User: The target is a Eubacteriales transcriptional regulator with an XRE-family helix-turn-helix domain, and the binder is a 72-residue minibinder.

Target sequence: MNVGDKIKSLRETAGMSKGKLALEAGVSAAYIGQLESKNKQPTVDTLSRICQALGITLSEFFASDHPPELPPEVRRVCEKVQKLPPDKLRILNDVLDTWVKSE

Starting design: SREEIWYRITKTFYWMYRRIQRISELSSRLVNQGDYSVIDELSRNIKFFRRLMKRLAELLKELEKEKEKESN

The predicted pose of the binder on its target:
Amino acid sequence: MNVGDKIKSLRETAGMSKGKLALEAGVSAAYIGQLESKNKQPTVDTLSRICQALGITLSEFFASDHPPELPPEVRRVCEKVQKLPPDKLRILNDVLDTWVKSE
Amino acid sequence: SREEIWYRITKTFYWMYRRIQRISELSSRLVNQGDYSVIDELSRNIKFFRRLMKRLAELLKELEKEKEKESN
């Protein structure tokens, strides 16, 4: 497991900038960059703060991004989305934009 | 690539599923057990879920573009 790659993967999955993650974890953006570029390794305390800022546990951090087999509920949704033609994807995206934009 | 975009969409859906489960657990502790210490974590999880929805919208827009290229 490469901790820096995992931090980057989770941060990007959560849609957070390095600066936002750093602010919430109580570290500098430069330090997040050093962790992601593998120039430094975090202490357990620092990693715990990063996980807390991401809204996950340390156990979730060290687990795979997802299991080899997705839960049936998730797999069915993914399969339906995969089959959508472009015009239907646009409608779905418009709905999502309405919900996330109100923030 | 279409396969890479799809991988990221499935990962995003999986994390959304995990957040819904955690939000449900924290909500139960707040409502059913009166555990007010969960409010900050509950808020962070709701924010994470909203960011995942925004990420999903971005990825779906990328997928739409890839499918239109294949039709042309």

How does the binder sit?

Reply: Two helices make the contacts. On the first, Phe13 meets target Val77, Cys78 and Val81, while Trp15 meets target Leu10, Thr13, Ile56 and Glu60. The second runs from around target Ala14 to the target's C-terminal helix. All structures and binding effects here are computed, and none of these binders has been made or tested.

User: Each trial mutates the template, the best design so far. Binder Trp6 touches target Cys78, Val81 and Gln82. Does W6M help or hurt?

Reply: It helps predicted binding and becomes the template. Met6 keeps only Gln82, while binder Phe48 gains target Leu54. A smaller, flexible side chain may let the helices settle better, though the contacts hardly explain the gain.

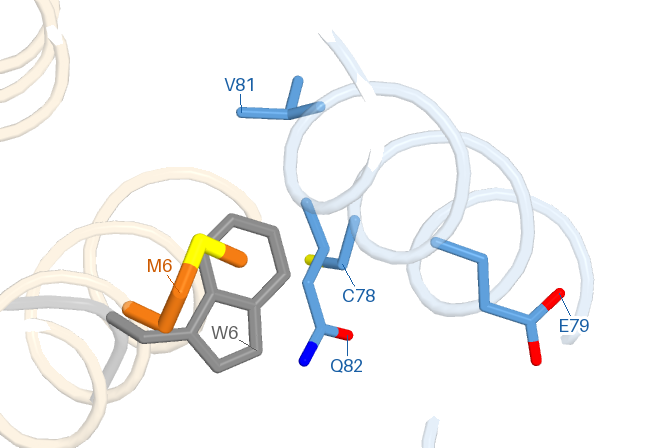
W6M beside target Cys78, Val81 and Gln82, with the old side chain gray, the new one orange and target residues blue. Here and below, any dashes link polar atoms that lie close in one sampled model; the text counts only contacts that most of the models share.

User: Binder Lys54 grazes target Val100, Leu60 touches target Leu92, and Glu64 meets target Pro86 and Leu89 and pairs with Arg90. Do K54R, L60E and E64I compromise recognition?

Reply: Yes, predicted recognition suffers, and the binder has no reliable placement. Putting a charge against a leucine and removing a salt bridge could both contribute.

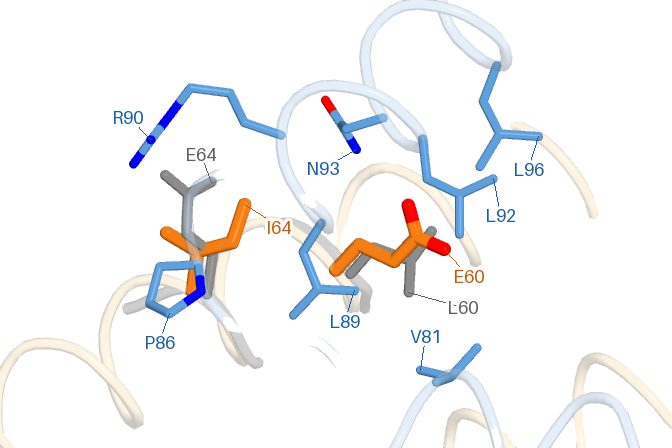
E64I and L60E near target Leu89, Arg90 and Leu92.

User: Binder Tyr17 lies against target Pro71, Glu73 and Val74, while Glu41 and Lys54 brush target Thr57 and Val100. Do Y17I, E41Q and K54M give the target a stronger partner?

Reply: No, a weaker one is predicted, with an uncertain position. Isoleucine may cover the proline and valine less well than a flat ring, but its effect isn't isolated.

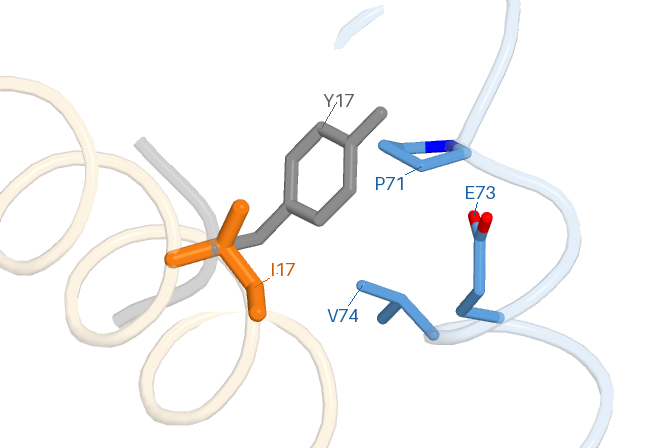
Y17I beside target Pro71, Glu73 and Val74.

User: Binder Met6 touches target Gln82, Leu63 touches target Leu89, and Tyr17 is as before. After M6Y, Y17F and L63M, how does binding compare with the template?

Reply: It is predicted to be worse, with no dependable arrangement. Losing the hydroxyl near target Glu73 could matter, as could returning a bulky ring to position 6.

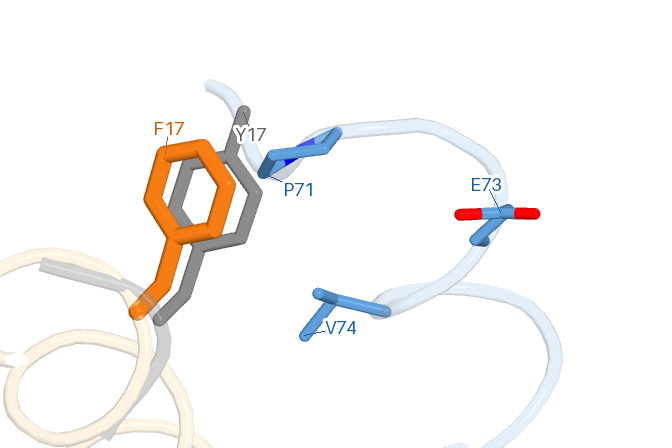
Y17F beside target Pro71, Glu73 and Val74.

User: Binder Arg51 touches target Met16 and pairs with Glu24, Leu52 touches target Thr13, and Glu64 pairs with target Arg90. Do R51T, L52I and E64Y help or hurt?

Reply: Neither, by prediction, so the template stays. Thr51 and Ile52 only skim the target, while Tyr64 lies along target Pro86, Leu89, Arg90 and Asn93. That broader contact may offset the lost salt bridges.

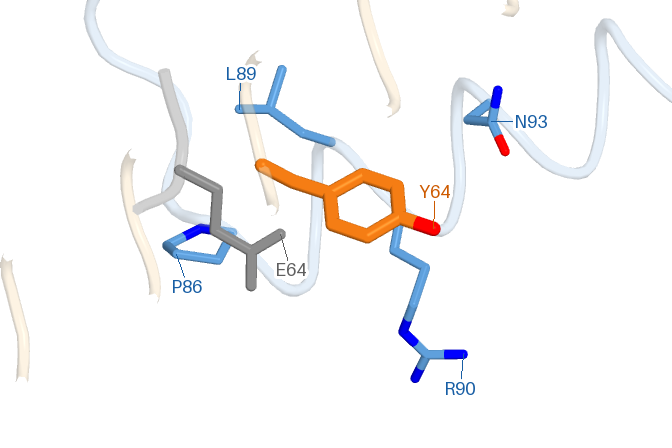
E64Y beside target Pro86, Leu89, Arg90 and Asn93.

User: Binder Lys67 hydrogen-bonds to the backbone of target Gln82 and Leu84, Tyr17 covers target Pro71 and Val74, and Ile20 has no steady contact. Do Y17H, I20T and K67I compromise recognition?

Reply: Yes, modelled recognition declines and the placement becomes doubtful. Lysine's amine suits the exposed carbonyls at the end of a target helix, and isoleucine cannot donate those bonds, though the other mutations may share the blame.

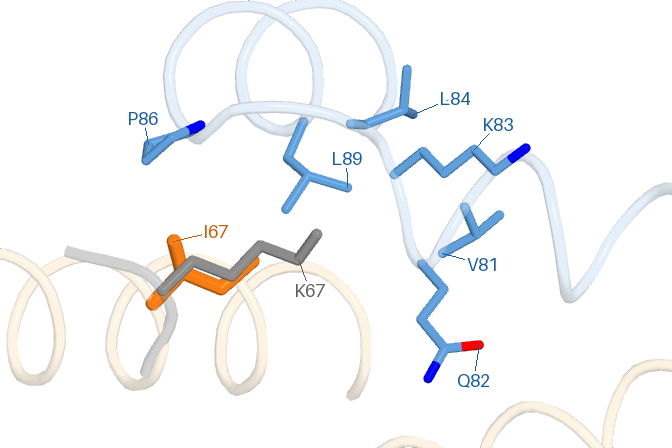
K67I near target Gln82, Leu84 and Pro86.

User: Binder Thr10 sits among target His66, Leu70 and Cys78. Does T10F make a stronger partner?

Reply: No, it is computed to be weaker, without a trustworthy fit. The space probably suits a small side chain and cannot take a phenyl ring.

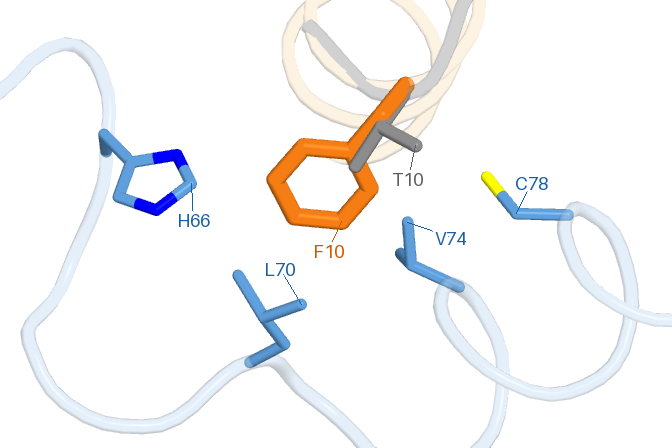
T10F among target His66, Leu70 and Cys78.

User: Binder Glu64 reaches target Pro86, Leu89 and Arg90. How does E64D compare with the template?

Reply: Predicted binding is worse, and no clear docking emerges. The charge is unchanged, so aspartate's shorter reach or poorer helix propensity is the likely cause.

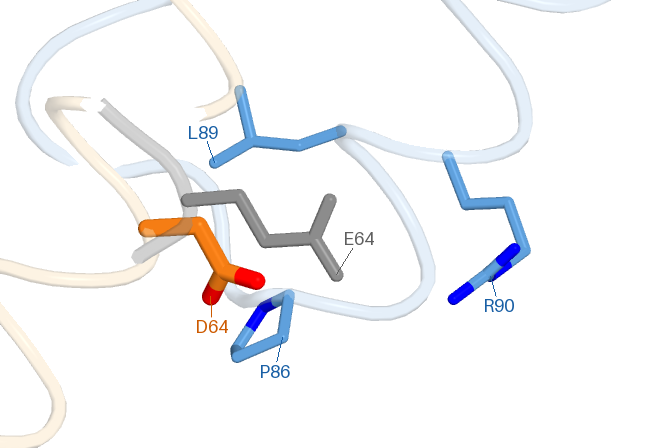
E64D near target Pro86, Leu89 and Arg90.

User: Binder Phe13 rests on target Val77, Cys78 and Val81, Ala57 touches target Leu96, and Lys67 bonds to the target backbone. Do F13Q, A57R and K67H help or hurt?

Reply: They hurt predicted binding badly, leaving the complex ill defined. Polar side chains replace nonpolar ones at hydrophobic patches, and histidine may not reach the carbonyls. Any of these could be responsible.

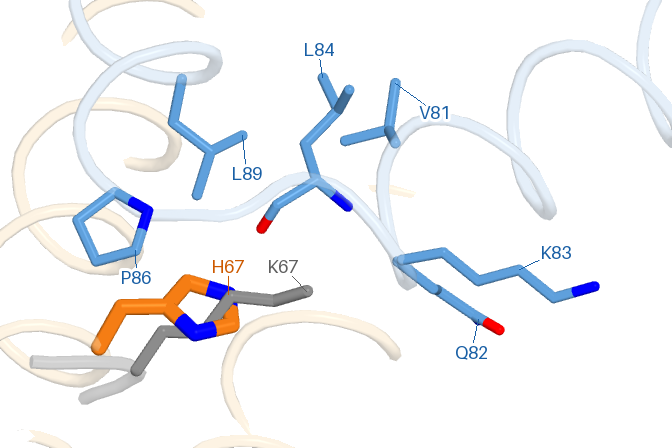
K67H near target Gln82, Leu84 and Pro86.

User: Binder Lys47 grazes target Glu24, while Arg51 pairs with it and Glu64 pairs with target Arg90. Do K47R, R51H and E64Q compromise recognition?

Reply: No, predicted recognition improves, and this becomes the template. Binder Arg47 and Arg44 now pair with target Glu24, although Arg47 also nears the like-charged Lys20. His51 lies against target Ala14 and bonds to the Gly15 backbone. Gln64 keeps its neighbors without the salt bridge. Sharing out Arg51's duties may help, but no mutation can be credited alone.

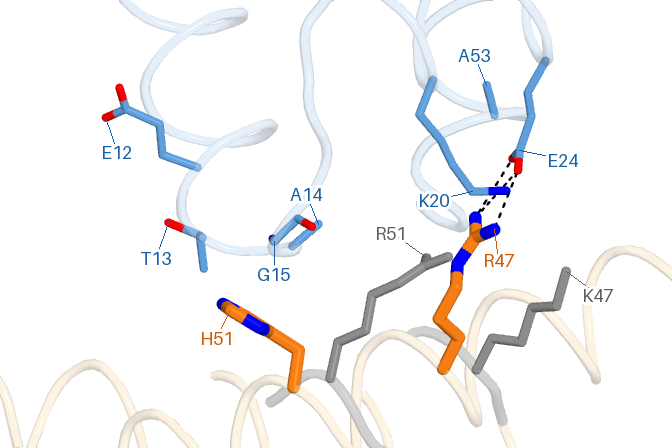
R51H and K47R near target Ala14, Gly15, Lys20 and Glu24.

User: Binder Phe48 covers target Thr13, Ala14 and Ile56, Arg47 pairs with target Glu24, and Phe13 sits by target Val81. Do F13V, R47M and F48R make a stronger partner?

Reply: No, a far weaker one is predicted, with no convincing placement. Removing both rings probably strips away much of the hydrophobic contact, and methionine cannot form the salt bridge.

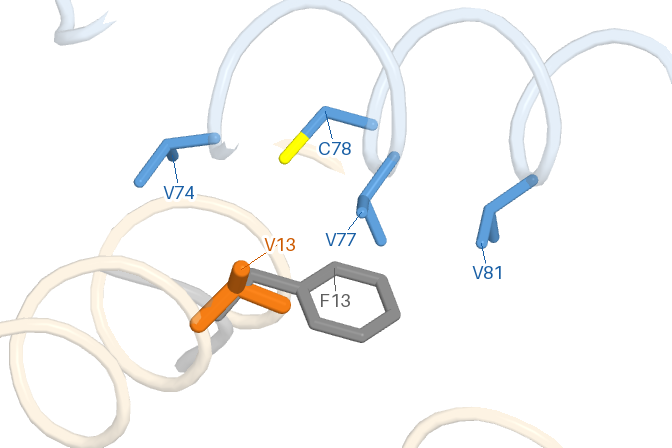
F13V beside target Val77, Cys78 and Val81.

User: Binder Glu41 has no steady contact, Met53 touches target Trp99 and Val100, and Leu63 touches target Leu89. How do E41Q, M53K and L63Y compare with the template?

Reply: The variant is predicted to bind better and takes over as template. Gln41 bonds to the backbone of target Gln52, and Tyr63 spans target Val81 and Leu89. Lys53 lies on target Trp99 and pairs with Glu103, a setting that plausibly suits its hydrocarbon stem and charged tip.

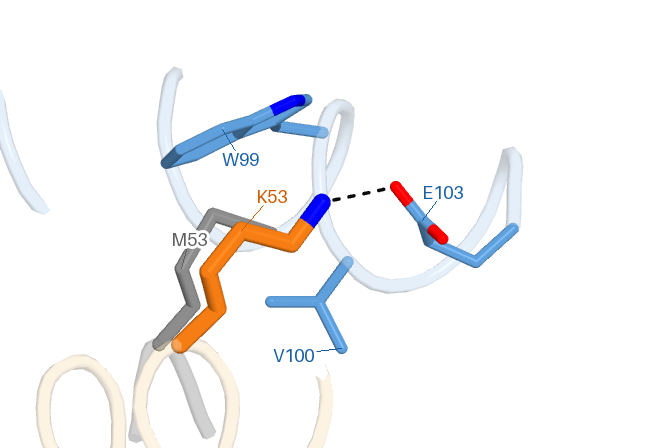
M53K beside target Trp99, Val100 and Glu103.

User: Binder Asn45 bonds to the backbone of target Gly55, while Ile5 and Ser71 make no lasting contact. Do I5T, N45V and S71N help or hurt?

Reply: They hurt greatly in the prediction, and the binder's position is unresolved. Valine cannot make that side-chain bond, and threonine might unsettle the binder's fold, but the contacts don't establish a cause.

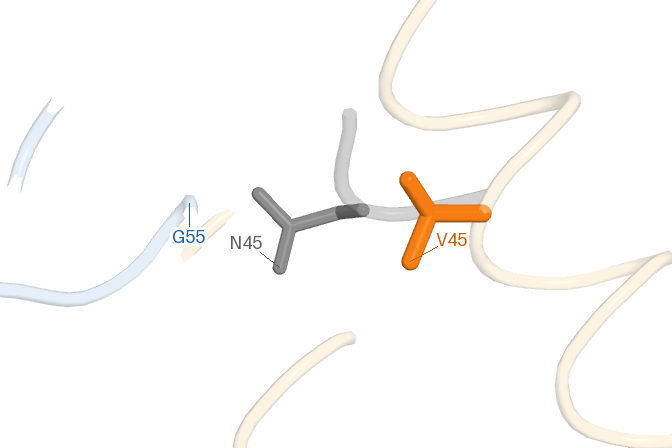
N45V near target Gly55, with the variant laid onto the template's pose.

User: Binder Arg18 pairs with target Glu60, and Asn45 and Ser71 are as before. Do R18L, N45V and S71N compromise recognition?

Reply: No, computed recognition improves, giving a new template. Leu18 only brushes target Glu60, Val45 rests on target Gly55, and Asn71 grazes target Pro86. Binder Met16 gains target Trp99, and Arg19 gains target Ile56. Since N45V and S71N appear in both trials, either I5T is damaging, R18L compensates for them, or both.

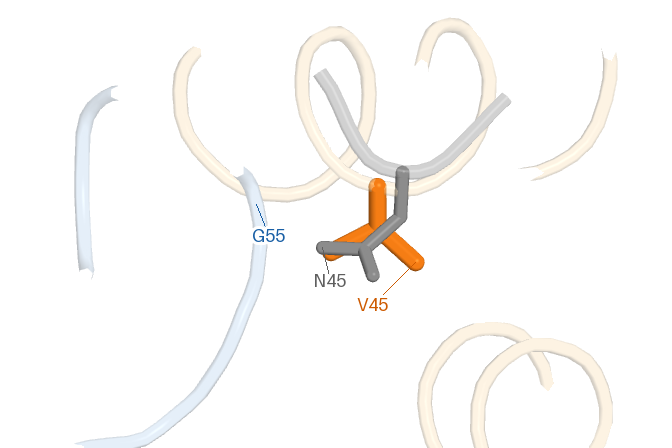
N45V beside target Gly55.

User: Binder Gln41 bonds to target Gln52, while Phe13 and Phe48 cover the patches around target Val81 and Ile56. Do F13Y, Q41M and F48I make a stronger partner?

Reply: No, the modelled partner is much weaker and has no settled position. A hydroxyl may be unwelcome among the valines, methionine gives up the hydrogen bond, and isoleucine offers less surface than phenylalanine.

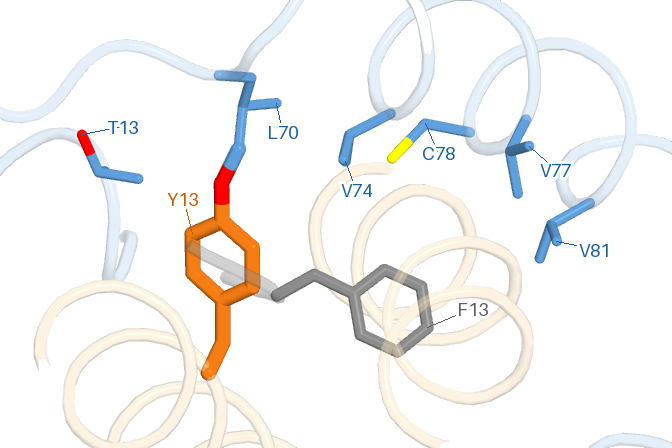
F13Y near target Val74, Val77, Cys78 and Val81.

User: Binder Tyr17 covers target Pro71 and Val74, Lys53 meets target Trp99, Val100 and Glu103, and Lys54 skims Val100. How do Y17R, K53L and K54R compare with the template?

Reply: Predicted binding is far worse. Arg17 keeps those neighbors and pairs with target Glu73, and Arg54 rests on target Val100, but Leu53 retains only target Trp99. Binder Tyr7 and Thr10 also lose target His66. The new salt bridge apparently cannot make up for the losses.

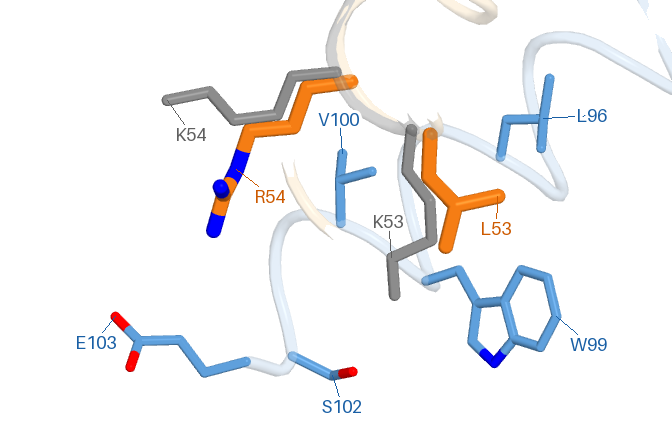
K53L and K54R near target Trp99, Val100 and Glu103.

User: Binder Ile20, Asp40 and Arg55 have no steady target contacts. Do I20S, D40L and R55L help or hurt?

Reply: They help predicted binding and are carried forward. Leu55 grazes target Thr13 and the others still lack steady contacts, so the interface doesn't explain the gain.

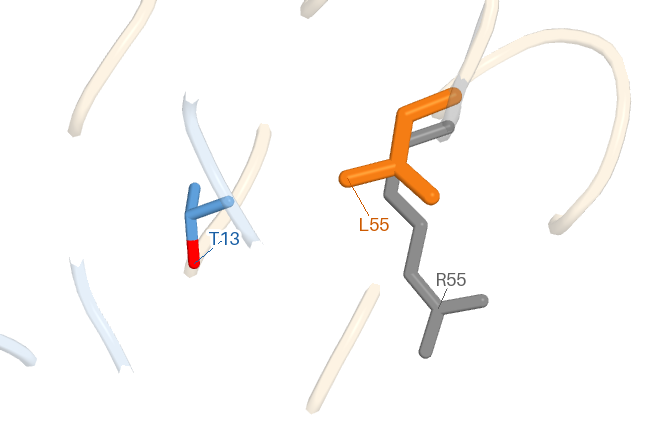
R55L near target Thr13.

User: Binder Trp15 meets target Leu10, Ile56 and Glu60, and His51 meets target Ala14 and Gly15. Gln64 touches target Leu89 and Arg90 and bonds to Asn93. Do W15H, H51W and Q64D compromise recognition?

Reply: Yes, severely in the prediction, with no credible docking. Histidine may underfill the tryptophan's site, Trp51 may crowd the target backbone, and aspartate at 64 is already unfavorable alone on an earlier template.

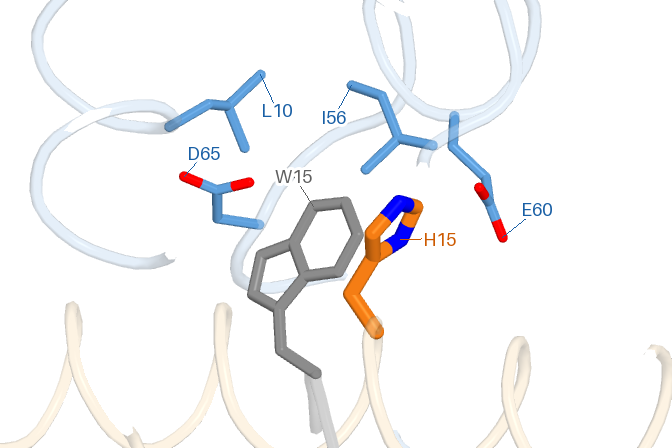
W15H near target Leu10, Ile56 and Glu60, with the variant laid onto the template's pose.

User: Binder Tyr7 touches target His66, Phe48 covers target Thr13, Ala14 and Ile56, and Lys54 grazes target Val100. Do Y7F, F48L and K54H make a stronger partner?

Reply: No, a weaker one is expected. Phe7 keeps His66 and His54 rests on Val100, but Leu48 holds only Ala14. That shrunken contact is the likeliest cause, though it isn't isolated.

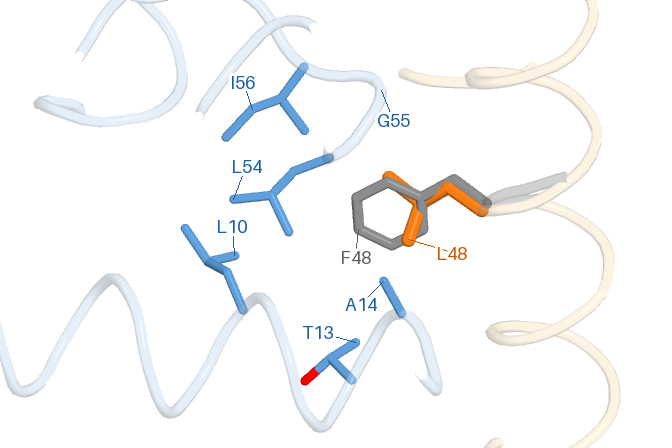
F48L near target Thr13, Ala14 and Ile56.

User: Which design is best overall?

Reply: The template carrying W6M, R18L, I20S, D40L, E41Q, N45V, K47R, R51H, M53K, R55L, L63Y, E64Q and S71N. It is predicted to bind far better than the start, with a confidently modelled interface.

Final design: SREEIMYRITKTFYWMYLRSQRISELSSRLVNQGDYSVILQLSRVIRFFRHLKKLLAELLKEYQKEKEKENN

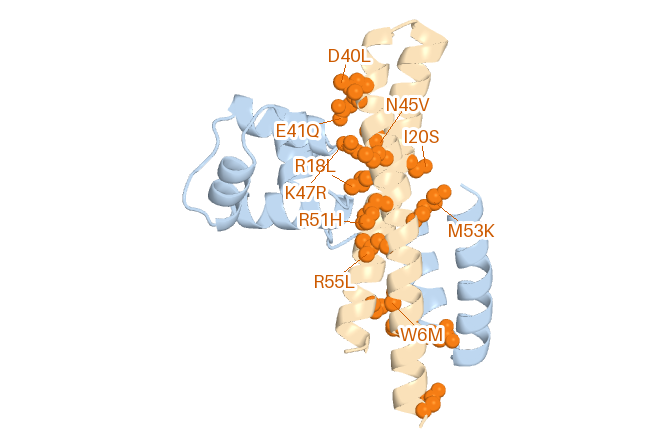
The final complex, with the target pale blue, the binder pale orange and side chains that differ from the start as orange spheres.

User: What does this target want from a binder?

Reply: The predictions favor a hydrophobic center: binder Phe13 against target Val77, Cys78 and Val81, Trp15 against Leu10 and Ile56, Tyr17 against Pro71 and Val74, and Phe48 against Thr13, Ala14 and Ile56. Every variant replacing one of these rings fares worse, though always alongside other mutations.

Around that center, they favor long polar side chains: binder Lys11 for target Asp65, Arg19 for Glu60, Arg44 and Arg47 for Glu24, Lys53 for Trp99 and Glu103, and Lys67 for the Gln82 and Leu84 backbone. Binder Gln41, His51 and Tyr63 also belong to improved combinations.

The single mutations give the clearest predicted guidance: prefer methionine to tryptophan at binder position 6, avoid a bulky ring at 10, and keep a side chain longer than aspartate at 64, where a negative charge appears optional.